A lone tryptophan, in a loop just past a strand, marks this site on the 3D domain-containing protein, where greasy side chains share the surface with several arginines. The structures here are computed, and each verdict reflects a predicted interface score, not a measured affinity.

Target: MSAAIGKPRDKHGMPVYAFSERQRIARTTAYTCSEDDHLIYGSKNATGTNLRYTDRVRSAAADWSFYPVGTTFRIKGLPYLYVVDDYGSALTGTGTIDIYKPNKETMNIWGRRNVEVQIVQWGSFARSVQILSDRTGYEHCRRMLANIVRQQPSLASVAKR

Starting minibinder: MKLPKDLEEEFYSTYLIIKKMGITDLDDIYHLFSIFLRNNGYTDPDEIAEYFKAFVKKYIPDA

Initially, binder M21, I23, L32 and I35 cover target V57, L81 and V83, while binder D28 pairs with target R52. Each variant edits the baseline, the best binder so far.

What do H31->F, R38->K and P45->E do together?

Prediction: The variant is far superior by the score and becomes the baseline. In helix 2, H31 touched only target R52, whereas phenylalanine also reaches V57 and V83, plausibly burying greasy surface. K38 rests against target R127, and E45 makes no steady contact. No edit can take sole credit.

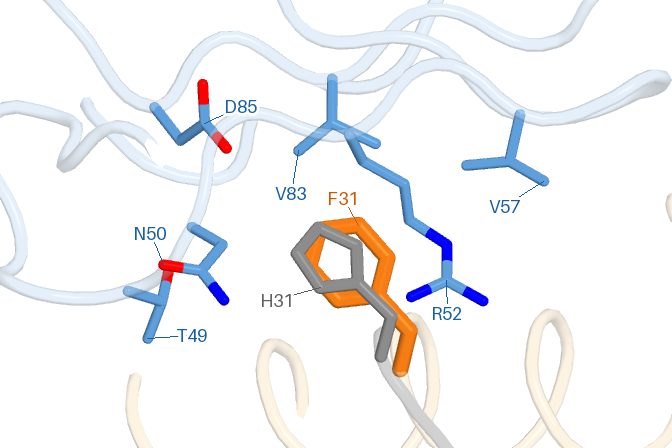
H31->F near target R52, V57 and V83, with the old side chain gray, the new one orange and target residues blue. Only one of the repeated predictions is pictured each time, with dashes for its possible hydrogen bonds; the text goes by what most predictions agree on, which may be fewer bonds.

How do M21->N, F31->E and N39->A fare?

Prediction: The predicted effect is strongly negative. No reliable pose emerges, so the cause is uncertain, but the edits remove two hydrophobic side chains and the asparagine that hydrogen-bonded to target V69 and R127.

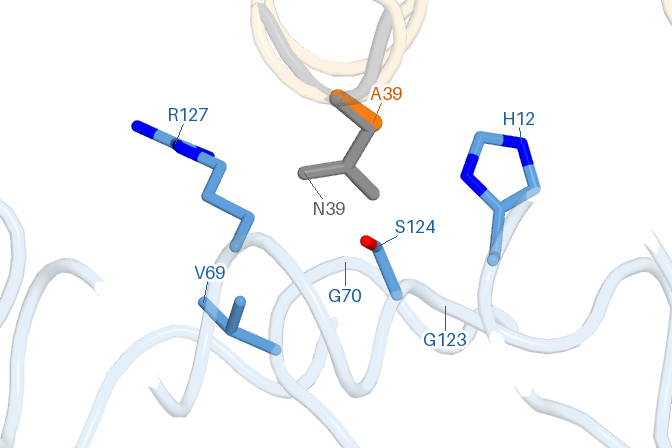
N39->A laid onto the earlier pose, near target V69, S124 and R127.

What about E10->P, I17->V and N39->L?

Prediction: This variant is inferior by the score. V17 still meets target V120, while L39 trades hydrogen bonds for packing against target V69, G70 and R127. Proline may also distort helix 1.

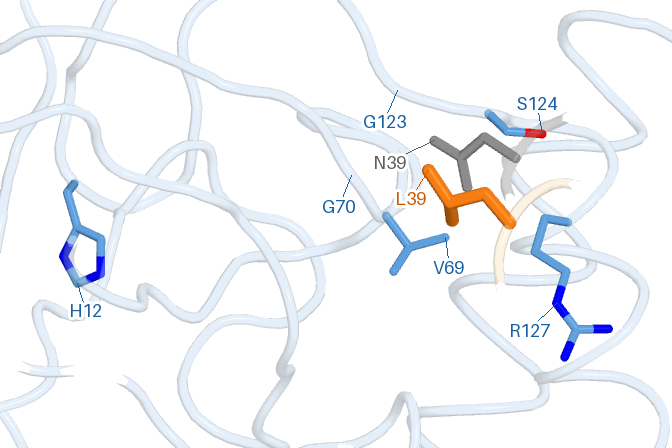
N39->L beside target V69, G70 and R127.

What follows from M21->D alone?

Prediction: It is far inferior by the score. This helix 1 methionine lay against target R74 and L81 and made a backbone hydrogen bond to R56. Aspartate offers only a salt bridge to R74, and binder T14 loses its bond to target Q121. Charge pairing seems a poor substitute for packing here.

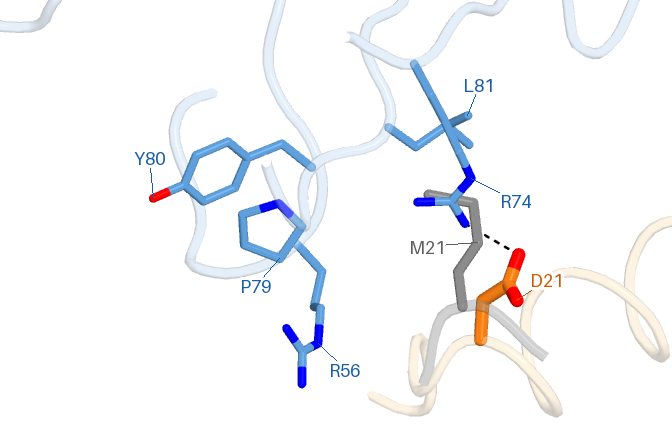
M21->D near target R56, R74 and L81.

Does D27->E matter?

Prediction: The predicted effect is negative. In helix 2, D27 made a backbone hydrogen bond to target R52, which glutamate only grazes. Keeping the charge is apparently not enough.

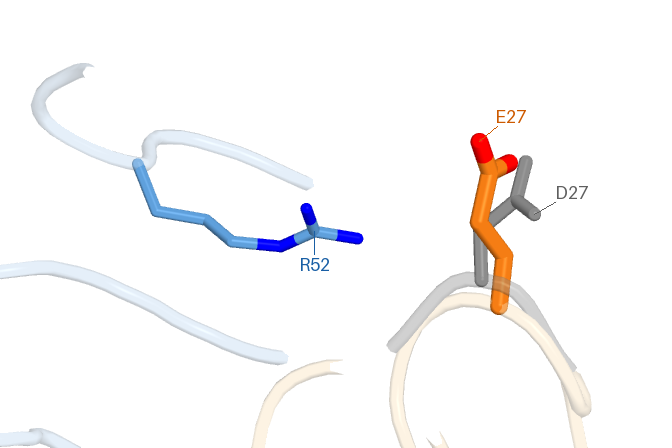
D27->E beside target R52.

And D27->W?

Prediction: Tryptophan is also inferior by the score. It finds no lasting partner to replace target R52, and the binder shifts, taking its M21 off target L81. Both results suggest that the shorter aspartate fits better.

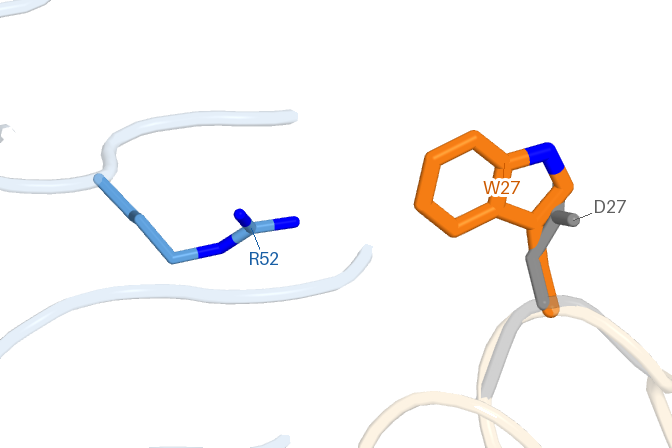
D27->W near target R52, with the old binder laid onto the new pose.

How does M21->Y compare?

Prediction: Its predicted effect is strongly negative. Tyrosine keeps target R56 and R74 but exchanges L81 for V120, and binder G22 loses its backbone bond to target R56. A rigid ring may fit less well than flexible methionine.

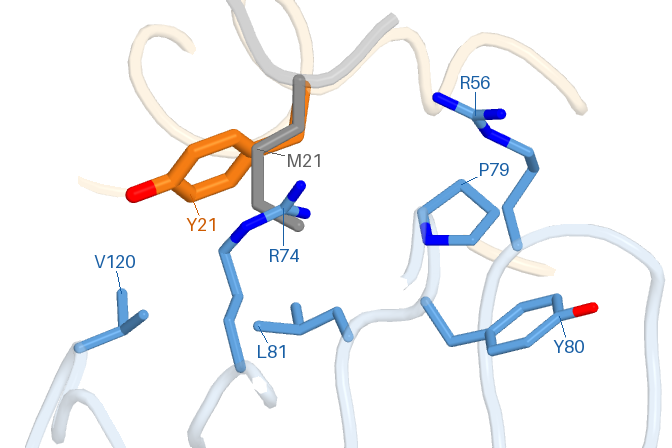
M21->Y among target R56, R74, L81 and V120.

What does T14->R do?

Prediction: The predicted effect is positive, and the edit joins the baseline. In helix 1, threonine hydrogen-bonded to target Q121, whereas arginine lies against it. Binder N39 also loses its bond to target R127, so the contacts do not readily explain the gain.

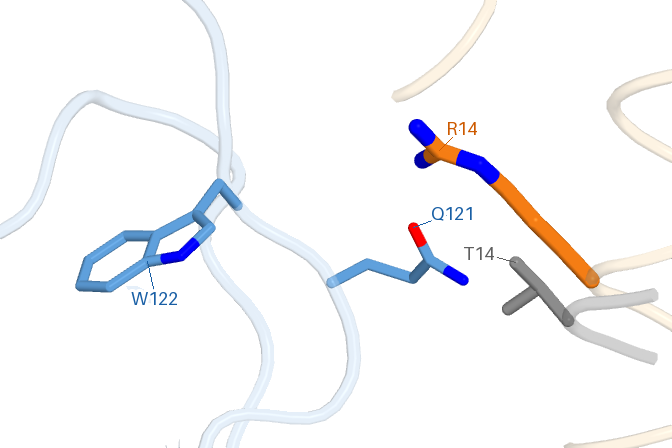
T14->R beside target Q121 and W122.

What comes of I29->L, F31->E and I35->V?

Prediction: The variant is superior by the score, and all three edits carry forward. E31 gives up target V83 but forms a salt bridge with R52, V35 touches target G70 as well as V83, and L29 stays off the interface. The pose shifts, with binder R14 now hydrogen-bonding to target Q121 and the W122 backbone, and binder M21 moving from target R74 to R22. The new polar pairings may help, though no edit is isolated.

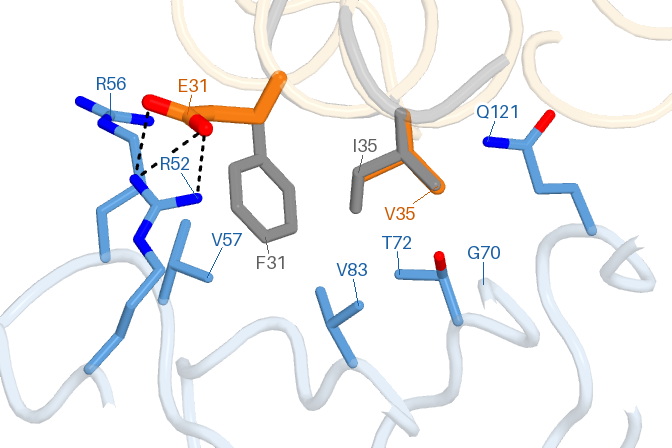
F31->E and I35->V near target R52, G70 and V83, with the old binder laid onto the new pose.

How do D28->N, L32->M and N39->Y fare?

Prediction: They are far inferior by the score. As the binder shifts, position 28 loses its salt bridges to target R56 and R74, and position 39 its bond to the target V69 backbone. M32 retains leucine's contacts, making those polar losses the likelier cause.

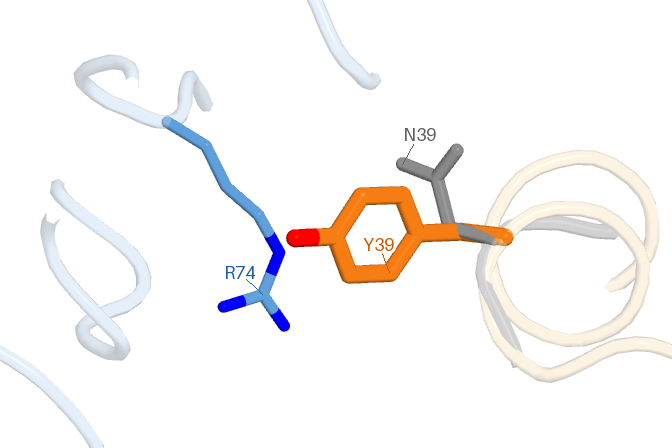
N39->Y and target R74, with the old binder laid onto the new pose.

What about R14->S, D28->E and N39->L?

Prediction: Their predicted effect is strongly negative. Serine scarcely reaches target Q121, E28 touches target R56 without aspartate's salt bridges, and leucine's side chain cannot hydrogen-bond to target V69. Any of these losses could contribute.

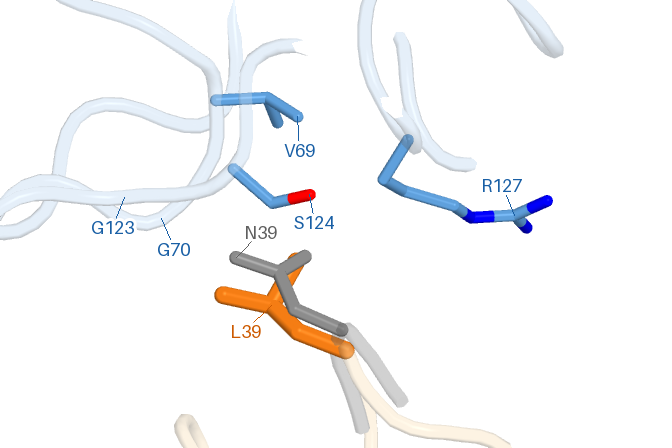
N39->L near target V69, G70 and R127.

What happens with F36->R?

Prediction: The variant is far inferior by the score, with no dependable pose. F36 in helix 2 only brushed target Q121, so contacts explain little. Arginine might disturb the binder's fold or be repelled by the arginine-rich site.

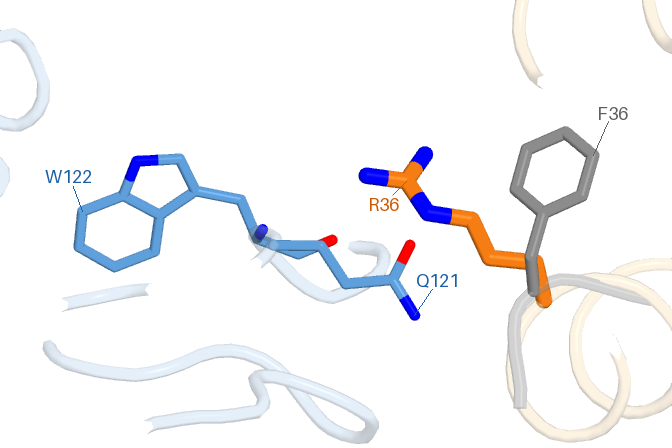
F36->R laid onto the earlier pose, near target Q121 and W122.

How do R14->V, I18->M and D25->T compare?

Prediction: The predicted effect is strongly negative, and the binder's placement becomes uncertain. I18 hardly met target V120. Losing R14's hydrogen bonds, or the salt bridge from loop residue D25 to target R56, may matter more.

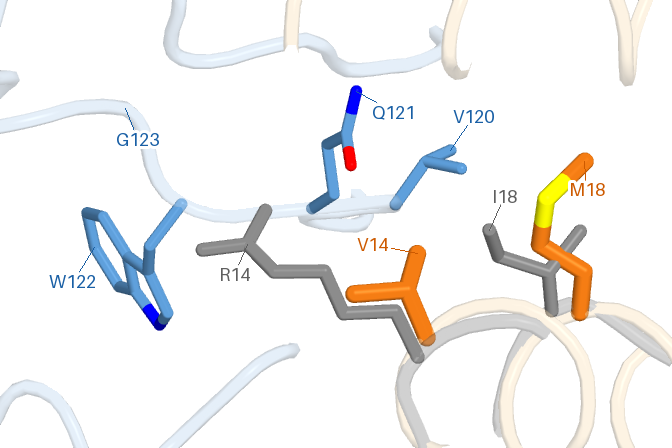
R14->V and I18->M laid onto the earlier pose, near target V120, Q121 and W122.

What do M21->N, E31->R and L32->G yield?

Prediction: The result is far inferior by the score and lacks a trustworthy pose. M21 and L32 both covered target V120, and E31 paired with target R52. Lost packing, charge repulsion and a helix loosened by glycine are all plausible causes.

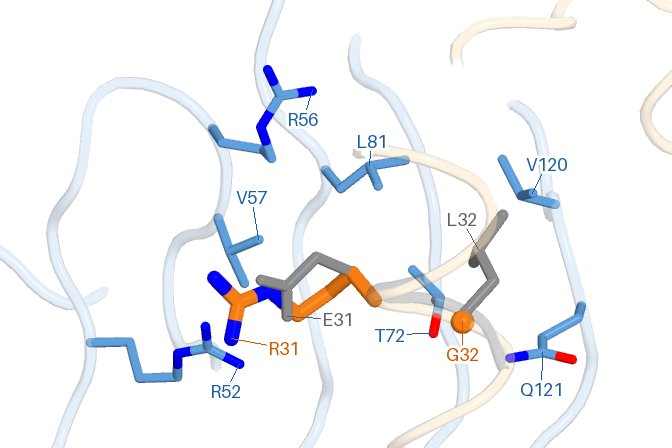
E31->R and L32->G laid onto the earlier pose, near target R52, T72 and V120.

And R14->L, I23->Y and L32->T?

Prediction: Again the predicted effect is strongly negative. The original residues engaged target R74 and the stretch from V120 to W122. The edits may undo that fit, but without a credible pose their roles are unclear.

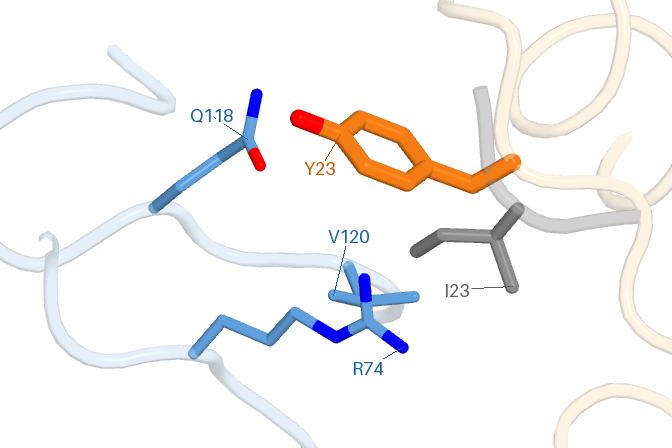
I23->Y laid onto the earlier pose, near target R74, Q118 and V120.

What if I23->Y comes with E31->F and V35->T?

Prediction: This combination is inferior by the score. Y23 adds a hydrogen bond to target Q118, but F31 forfeits the salt bridge to target R52, and T35 loses target V83. Binder K38 also sits near target R52, where like charges may repel.

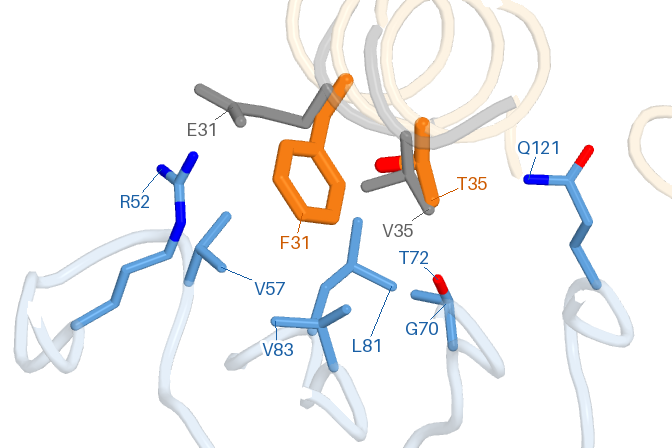
E31->F and V35->T among target R52, V57, G70 and V83.

What does E31->Y do alone?

Prediction: It is about level by the score, so the baseline stays. Tyrosine replaces the salt bridge with packing against target R52 and V83 and a hydrogen bond to D85. The pose moves and binder R14 loses its hydrogen bonds, so gains and losses may cancel.

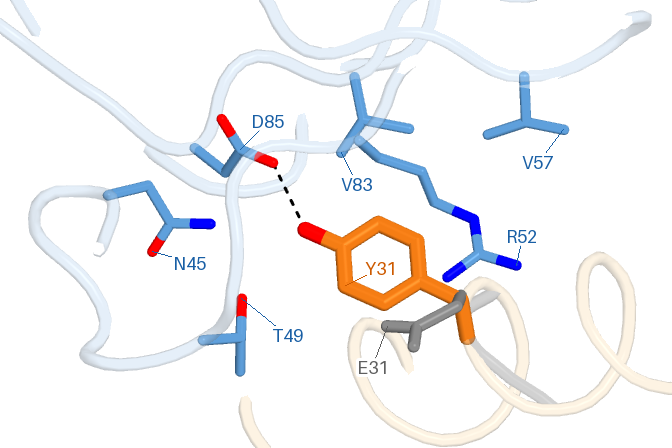
E31->Y near target R52, V83 and D85, with the old binder laid onto the new pose.

The best design, far superior to the start by the score and with a confidently predicted interface, carries T14->R, I29->L, H31->E, I35->V, R38->K and P45->E.

Final binder: MKLPKDLEEEFYSRYLIIKKMGITDLDDLYELFSVFLKNNGYTDEDEIAEYFKAFVKKYIPDA

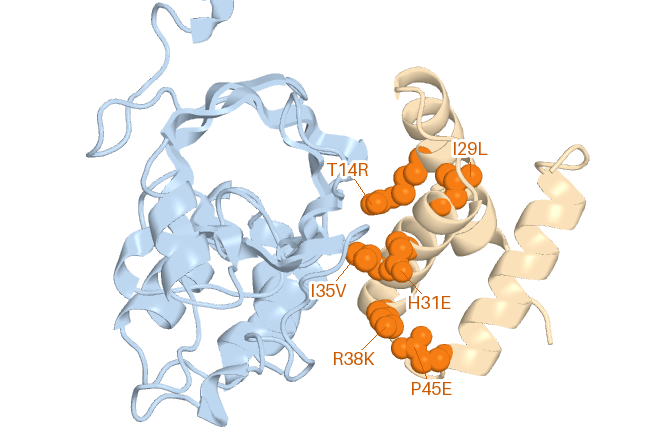
The final complex, with the target pale blue, the binder pale orange and side chains that differ from the start as orange spheres.

The predictions favor a hydrophobic center, with binder M21, I23 and L32 over target V120 and binder V35 against target G70 and V83. Around it they favor acids: binder D25, D27 and D28 meet target R56, with D28 also reaching target R74, while glutamate or tyrosine at 31 faces target R52. Binder R14 and N39 supply hydrogen bonds to the target backbone at W122 and V69, respectively.

Single edits argue against aspartate or tyrosine at 21, glutamate or tryptophan at 27, and arginine at 36. Combined edits suggest, less firmly, that it is best to avoid shrinking L32 or replacing R14, D28 or N39.